Fitting a nanobody to a DUF2267 domain

Alanine and proline give a binder little to hold: neither side chain carries a charge or forms a hydrogen bond. They make up much of this site on a DUF2267 domain-containing protein from Actinomycetes, where helices and loops also display a few charged residues. The chemical problem is to fit the shallow nonpolar surface while accommodating those charges.

Target sequence: MRQTHPPDFEHAIHSANIWLKAVCEALGTEDRHLAHRVLRTWLHTLRDRVTVDVAAHFAAQLPELLRGAYYDGWNPSTVPVKYDREAYVNRFVQEAKVSAEDVPRIVPAVTAVVRAHVSPGQLESALEQLPHDIRTLLLQPTTA

Starting nanobody: EVQLVESGGGLVQAGGSLRLSCVASGITISGRAMAWYRQPPGNERDWVATIVSGSTSYADSVKGRFTVSRDNAKNTLYLQMNSLEPEDTATYYCWDFRSGIWGQGTLVTVSS

Predicted complex (target, then binder):
């Protein structure tokens, strides 16, 4: 019996794996668990800093499995969460289990992957709601 | 040591074309996430194009005019720039996300 789940589930898995492979390439790692933690943290920090409407419009661009991860633990009554740059970096350190000195390289790398897979208008709408110093961290790669 | 060296910049008339090259040493560019950025005079570096996992993406201002590609045999990333406009005037930089390094840049000047 070949058919064990709907074809949409197979497509969702494939689509999520395309993104994870791209994150692995951008980070220079074969550790898919790290890539997933980094991508998940990137998605959660963006989701939490923007308004509900912008968060929902952006989520529509995600593959279904990553959209589920994006919404996991979301409390829309508390957003936008007004974290600053230091808190943003600390959240990556704690949730993605990366060093703070790597964040300025890692975060723009994930942004590059996201840009390759979503419509530019939806990403730009979300980025416009970020404070300048956090937006710069997402967009302007620096050496660690 | 990892190095990225951009070349191919110069003065070109509006409507013209240039191809920029970024030759890598100390790394193999095949399968790597890489990007082109540009810095207009007196401004911050702006994203131009990315190539990652076989996908390419472009800033709206260059979409349809610029193409990023790579030649694995020459270990070189390219930016083909067509239909150049004066606002494309900038120093163009190559970036490797894995190593976290920039090239030195190549200046493109587009005259009207």
């Amino acid at each position: 019996m070949r058919q064990t789940h709907p074809p949409d589930f197979e497509h969702a898995i494939h689509s999520a794996n395309i993104w994870l492979k791209a994150v692995c390439e951008a980070l220079g790692t074969e550790d898919r668990h790290l890539a997933h933690r980094v991508l998940r943290t990137w998605l959660h920090t963006l989701r939490d800093r923007v308004t509900v409407d912008v968060a929902a419009h952006f989520a529509a661009q995600l593959p279904e499995l990553l959209r589920g991860a994006y919404y996991d633990g979301w409390n829309p009554s508390t957003v936008p969460v007004k974290y600053d740059r230091e808190a943003y970096v600390n959240r990556f350190v704690q949730e993605a289990k990366v060093s703070a000195e790597d964040v300025p390289r890692i975060v723009p790398a994930v942004t590059a992957v996201v840009r390759a897979h979503v419509s530019p208008g939806q990403l730009e709408s979300a980025l416009e709601q970020l404070p300048h110093d956090i937006r710069t961290l997402l967009l302007q790669p620096t050496t660690a | 040591e990892v190095q990225l060296v951009e070349s191919g910049g110069g003065l070109v008339q509006a409507g013209g074309s240039l191809r920029l090259s970024c030759v890598a040493s100390g790394i193999t560019i095949s399968g790597r996430a890489m990007a082109w950025y540009r810095q207009p005079p007196g401004n911050e570096r702006d994203w131009v194009a990315t190539i990652v996992s076989g996908s390419t993406s472009y800033a709206d201002s260059v979409k349809g005019r610029f193409t990023v590609s790579r030649d694995n045999a020459k270990n070189t990333l390219y930016l083909q720039m067509n239909s150049l406009e004066p606002e494309d005037t900038a120093t163009y930089y190559c970036w490797d996300f894995r190593s976290g390094i920039w090239g030195q840049g190549t200046l493109v000047t587009v005259s009207s």

Every structure and binding outcome here comes from computational prediction rather than measurement. Numbering runs sequentially along each chain, without an antibody numbering scheme.

At the start, the nanobody's CDR1 and CDR2 loops meet the target helix bearing A22, E25 and A26. F97 in its CDR3 lies on a second helix, while framework residues Y37 and W102 press against target P141. Each candidate adds mutations to the baseline, the best nanobody so far.

1. Problem: What happens to binding with S53Y and F97Y? Solution: It is predicted to go up. In CDR2, S53 touches target A22 and hydrogen-bonds to E25; Y53 trades those bonds for packing across target K21, A22 and E25. Y97 keeps phenylalanine's seat on target P108, A109 and A112 but loses a backbone hydrogen bond to R105. Nanobody R32, T50 and S55 also gain contacts. Broader packing may explain the gain, though neither mutation can claim it alone. Both enter the baseline.

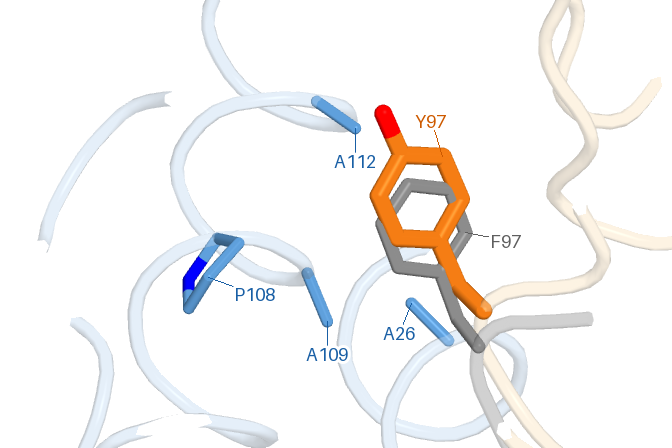
F97Y beside target A26, P108, A109 and A112, with the old side chain in gray, the new one in orange and target residues in blue. In every panel, a dashed line is a polar contact in that particular model; the description keeps to bonds found in a majority of the models.

2. Problem: Is the effect of T56I and S57Y enhancing, neutral or detrimental? Solution: Strongly detrimental, by prediction. In CDR2, T56 only grazes target A116, and I56 makes no lasting contact. Position 57 shifts from target R115 to A116, while nanobody R32, T50 and S55 lose their packing. The added bulk may unseat the loop. The baseline stands.

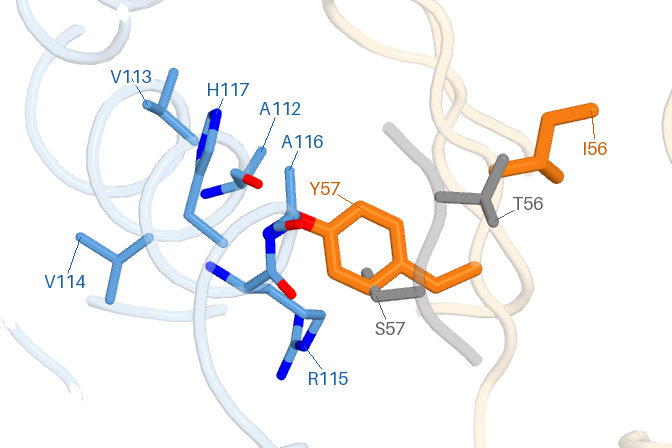
S57Y and T56I near the target stretch from A112 to H117.

3. Problem: Is binding impaired by R32H and Y58L? Solution: Yes, predicted binding is severely impaired. R32 in CDR1 rests against target E25, which the shorter, mostly uncharged histidine does not steadily reach. Position 58 has no stable contact before or after, yet nearby V52 leaves target A22 for V113 and A116, and S55 loses its hydrogen bond to target H117. Either mutation could be responsible, and neither is kept.

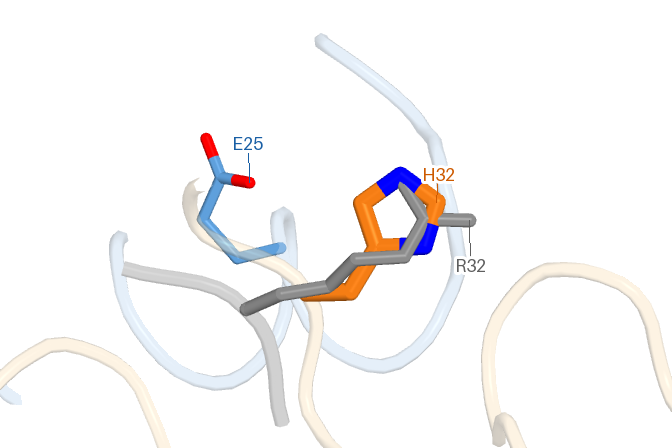
R32H beside target E25.

4. Problem: Is it true that R32M and V52L leave binding unaffected? Solution: No, it is expected to drop sharply. Methionine is long but lacks arginine's charge, and it only brushes target E25. In CDR2, V52 sits on target A22, whereas the larger L52 sits on V113. Nanobody Y97 gains a backbone hydrogen bond to target R105, but T50 and S55 lose their holds, suggesting a poorer fit between the helices. The baseline is unchanged.

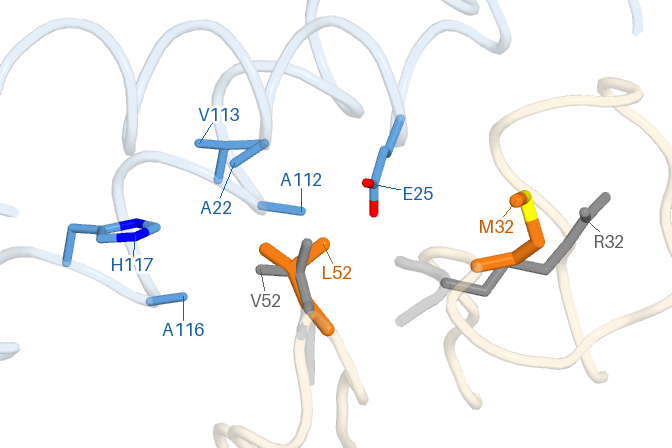
V52L and R32M among target A22, E25, V113 and A116.

5. Problem: How does binding respond to V52A and Y53N? Solution: It likely falls a long way. In the baseline, V52 and Y53 together cover target K21, A22 and E25. Shrinking both removes much of that nonpolar surface, a plausible cause, but the candidate has no reliable modelled placement from which to read new contacts. It is set aside.

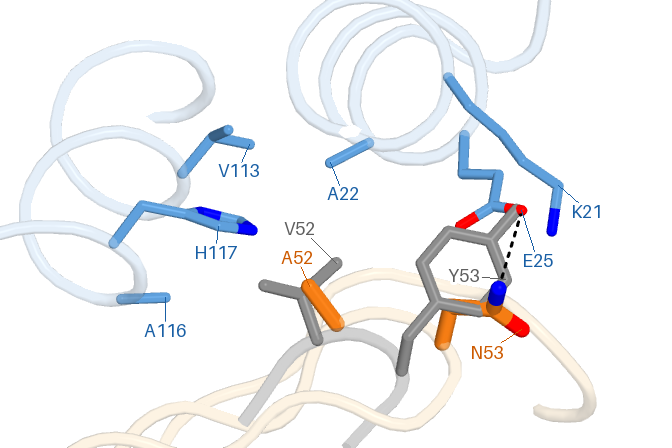
Y53N and V52A with target K21, A22, E25 and V113.

6. Problem: Would you class Y53R with T56Y as enhancing, neutral or detrimental? Solution: Detrimental, according to the prediction. R53 keeps tyrosine's packing on target K21 and A22 but loses E25, despite carrying the opposite charge. Y56 gives up threonine's light touch on target A116. Nanobody R32 also leaves target E25, and R98 loses its salt bridge to it, so the extra positive charge brings no new pairing. Neither mutation goes forward.

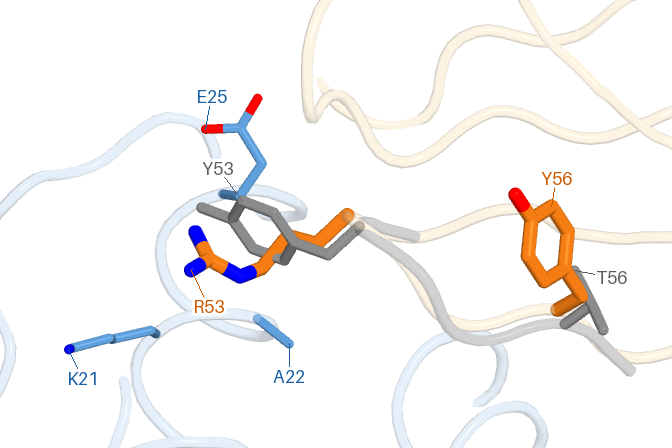
Y53R and T56Y with target K21, A22 and E25.

7. Problem: Do T56W and Y97L impair binding? Solution: Yes, heavily, in the prediction. For all its size, W56 skims target A116 just as threonine does. L97 holds target A109 and A112 but exchanges P108 for A26, perhaps because leucine lacks a flat ring to lay against proline. Nanobody S55 and S57 gain hydrogen bonds to the target backbone and W95 picks up target P108, while R32, A33 and Y37 lose contacts. The baseline holds.

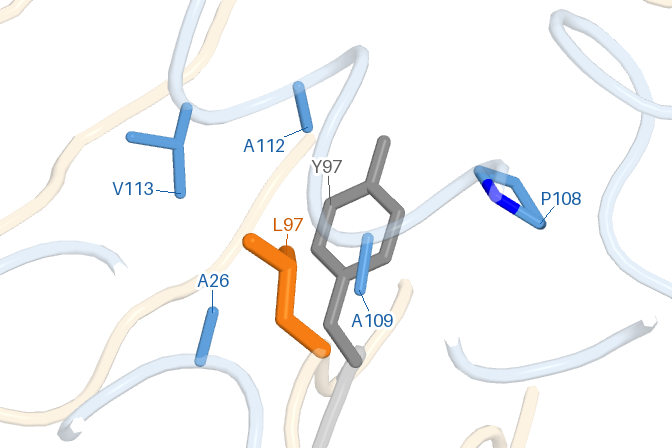
Y97L among target A26, P108, A109 and A112.

8. Problem: Is it true that T56S leaves binding as it is? Solution: No, predicted binding drops steeply. Removing a methyl group ends only a faint contact with target A116, too little to explain the result directly. Elsewhere, nanobody R32 leaves target E25, V52 leaves A22, and S55 loses its bond to H117. Threonine's particular combination of branching and hydroxyl may help shape CDR2, which would also fit the earlier losses involving this position. T56 stays.

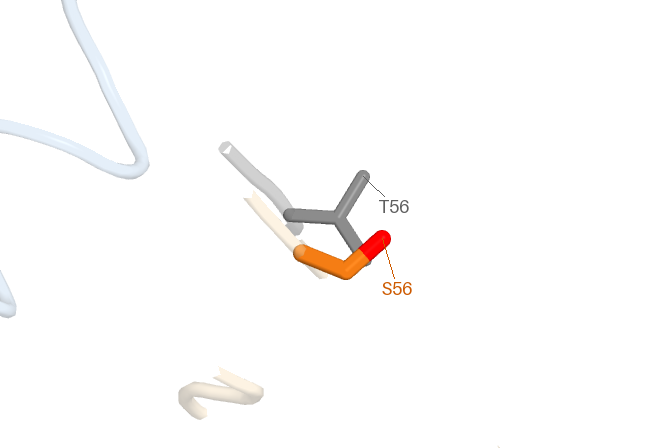
T56S, with no target residue close enough to be drawn.

9. Problem: What happens to binding with R32N and V52T? Solution: It likely goes far down. N32 scarcely reaches target E25, where arginine packs. Threonine resembles valine in shape but is more polar, and T52 moves from target A22 to V113, as leucine does. Nanobody S55 swaps its hydrogen bond to target H117 for one to the A116 backbone, and Y97 gains target P141. The mutations' shares of the loss cannot be separated, and both are dropped.

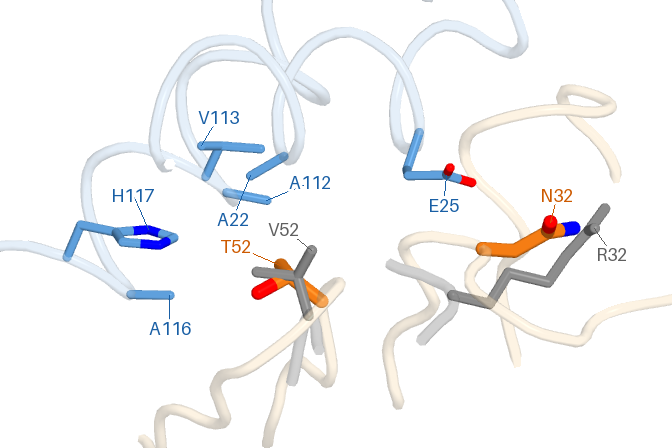
V52T and R32N among target A22, E25, V113 and H117.

10. Problem: Are R32G and Y97P together enhancing, neutral or detrimental? Solution: They are predicted to be detrimental. Without a side chain, G32 hardly meets target E25. P97 touches target A26 and A109 but surrenders P108 and A112. Nanobody R45, V52 and S57 find new contacts, while the R98 salt bridge to target E25 and the S55 bond to target H117 disappear. Reduced coverage of both helices is a reasonable explanation. The baseline remains.

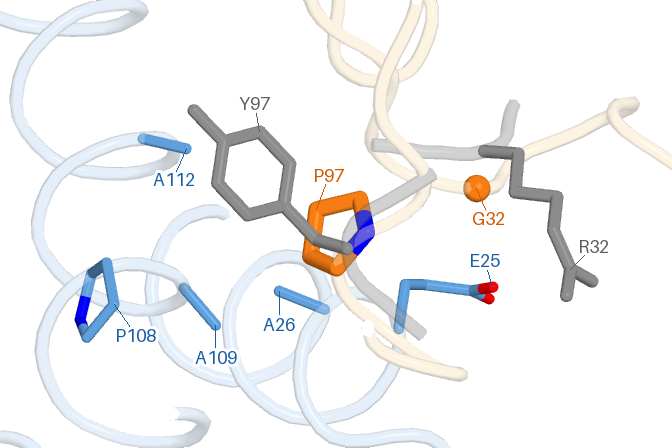
Y97P and R32G with target E25, A26, P108, A109 and A112.

11. Problem: Is binding impaired by G100A? Solution: Not at all; it is predicted to improve. G100 in CDR3 barely meets target A144, the end of the chain shown. A100 packs against target R105 and A144 and forms a backbone-to-backbone hydrogen bond with A144. Nanobody S57 also gains a bond to the target R115 backbone. Having a side chain here probably adds packing and restrains a flexible loop. G100A joins the baseline.

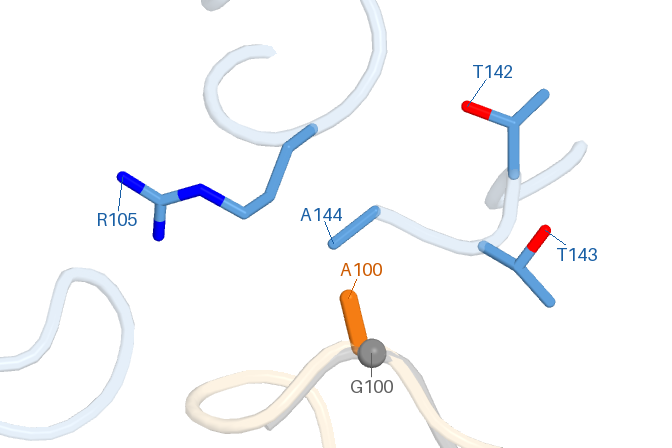
G100A beside target R105, T142, T143 and A144.

12. Problem: Is it true that T50R and Y53L make no difference to binding? Solution: No, a large drop is predicted. Baseline T50 fits against target A112, and Y53 spreads over target K21, A22 and E25. A long, charged arginine may be hard to accommodate against alanine, and leucine offers less surface than tyrosine. No dependable arrangement of the complex emerges to check either idea. The baseline is retained.

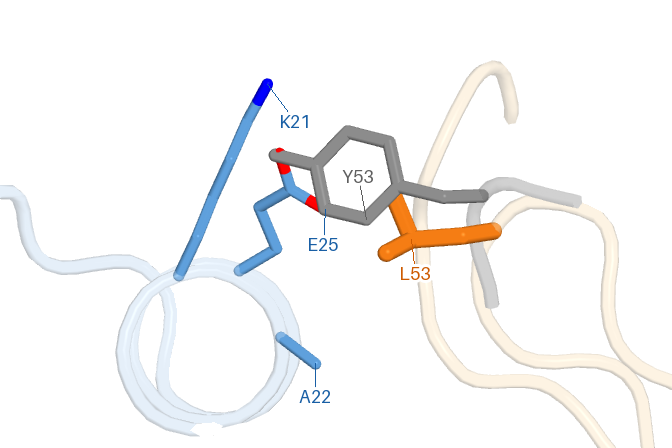
Y53L with target K21, A22 and E25.

13. Problem: What becomes of binding with Y53G and S57G? Solution: It likely stays about the same. G53 keeps only a trace of contact with target E25. G57 loses serine's packing and hydrogen bond at target R115, just skirting R115 and A116. Nanobody R32, R98 and A100 lose contacts too, while V52 gains target V113 and framework D60 gains target P120. The contacts do not readily explain the tie, though one mutation may offset the other. The baseline stays.

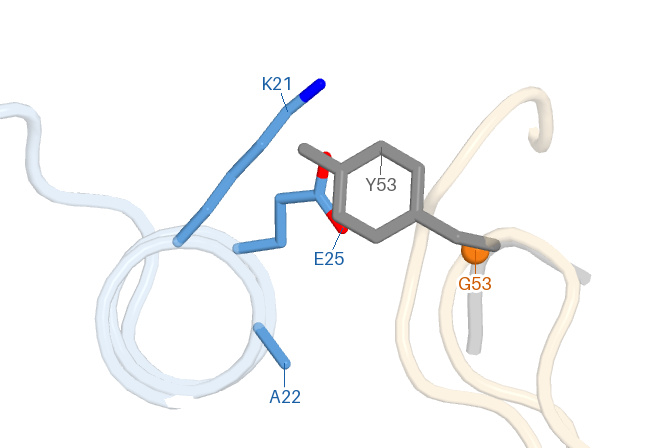
Y53G beside target K21, A22 and E25.

14. Problem: How would you classify S57E with R98S: enhancing, neutral or detrimental? Solution: Markedly detrimental, as modelled. E57 packs on target R115 but forms no salt bridge and loses serine's hydrogen bond. In CDR3, S98 replaces arginine's salt bridge to target E25 and packing on G28 with a backbone bond to A26. Nanobody R32 and T50 lose contacts, and V52 moves from target A22 to A116. A weakened hold around target E25 may contribute. Neither mutation is adopted.

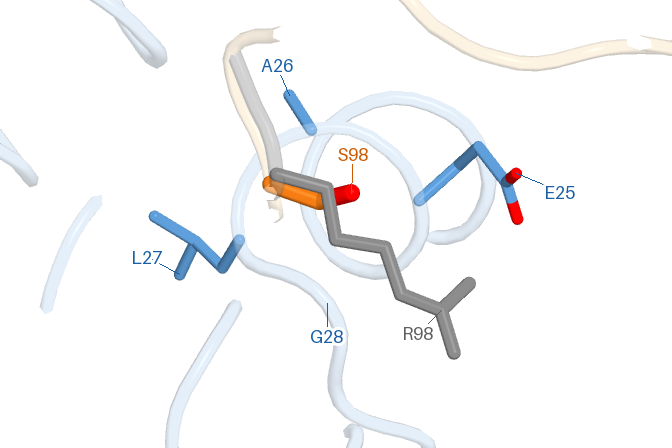
R98S beside target E25, A26, L27 and G28.

15. Problem: Do S57G and S99A impair binding? Solution: No, they are expected to enhance it. G57 again gives up serine's grip on target R115, and A99 in CDR3 loses serine's slight contact with target A144. Nanobody A100 leaves target R105, while D60 gains target P120. Both candidates carrying G57 show that D60 contact, so glycine may let this edge settle closer, although A99 could also contribute. Both mutations enter the baseline.

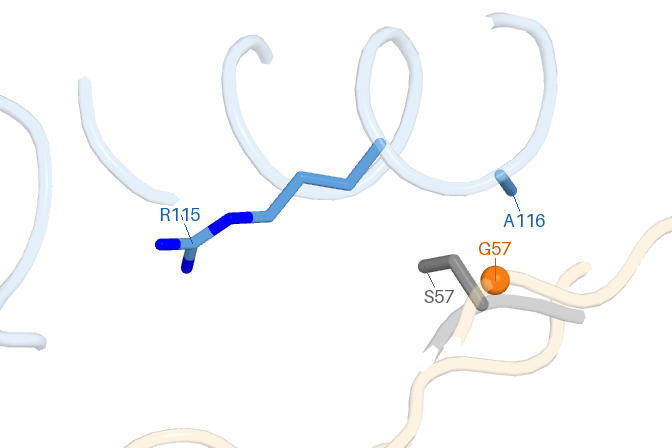
S57G beside target R115 and A116.

16. Problem: Is it true that Y97F leaves binding unaffected? Solution: Yes, predicted binding is essentially unchanged. Phenylalanine covers target P108, A109 and A112 just as tyrosine does, suggesting that the ring does the work and the hydroxyl adds little. This hints that S53Y matters more in the first candidate, although the background now differs. The baseline keeps Y97.

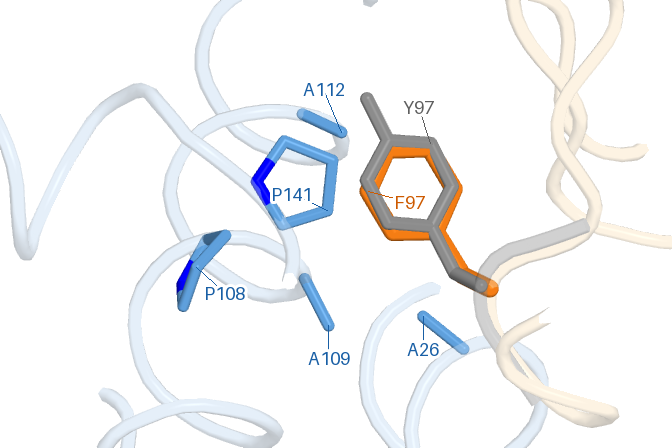
Y97F among target A26, P108, A109, A112 and P141.

17. Problem: What happens to binding with A100Q? Solution: It likely stays put. A100 packs on target T143 and A144, while the longer glutamine reaches target R105 instead. Nanobody W102 gains a hydrogen bond to the target T142 backbone, but W95 loses its packing on target T142 and T143. These exchanges appear to balance, and the baseline keeps A100.

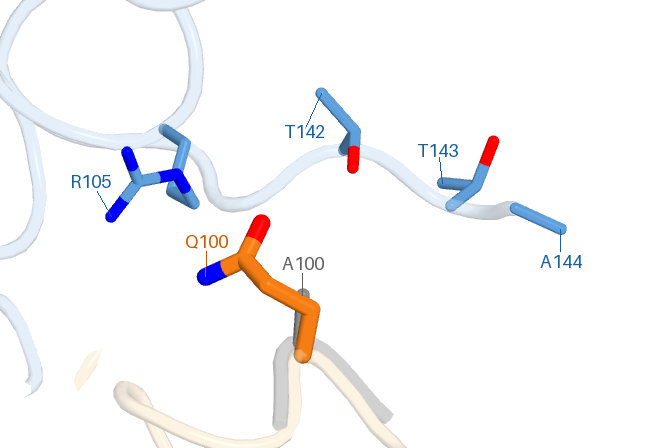
A100Q beside target R105, T142, T143 and A144.

The best design overall is candidate 15, carrying S53Y, S57G, F97Y, S99A and G100A. Its interface is confidently modelled, and it is predicted to bind far better than the starting nanobody.

Final nanobody: EVQLVESGGGLVQAGGSLRLSCVASGITISGRAMAWYRQPPGNERDWVATIVYGSTGYADSVKGRFTVSRDNAKNTLYLQMNSLEPEDTATYYCWDYRAAIWGQGTLVTVSS

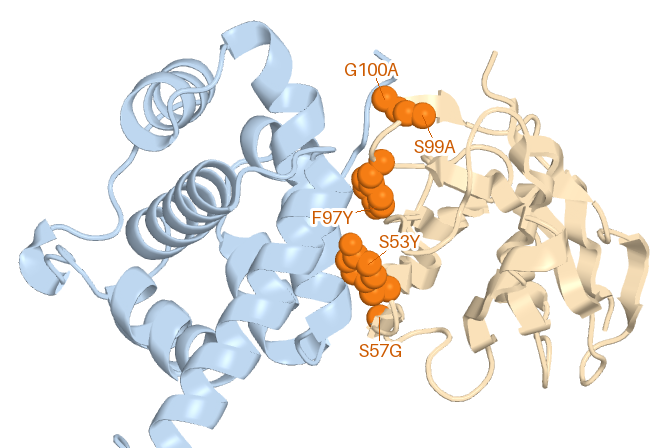
The final complex, with the target in pale blue, the nanobody in pale orange and the side chains that differ from the start as orange spheres.

What does this target want? The predictions favor an aromatic ring at nanobody position 97, either tyrosine or phenylalanine, over target P108, A109 and A112. They favor compact T50 and V52 against target A112 and A22, and Y53 across target K21, A22 and E25, although glycine at 53 is tolerated alongside G57. Arginines at nanobody positions 32 and 98 suit target E25. Support for keeping 32, 50, 52 and 98 comes only from paired mutations, so their individual importance is less certain.

Around the edges, the predictions favor keeping T56 despite its minimal contact, placing alanine or glutamine rather than glycine at 100, and combining G57 with A99. Nanobody S55 hydrogen-bonds to target H117, while Y37, W95 and W102 cover target P141 and W47 rests on target R115, though none of these is varied. The predictions weigh against adding bulk at 50, 52, 56 or 57, shrinking 52 or making it polar, removing the ring at 97, and introducing a charge merely because its opposite lies nearby.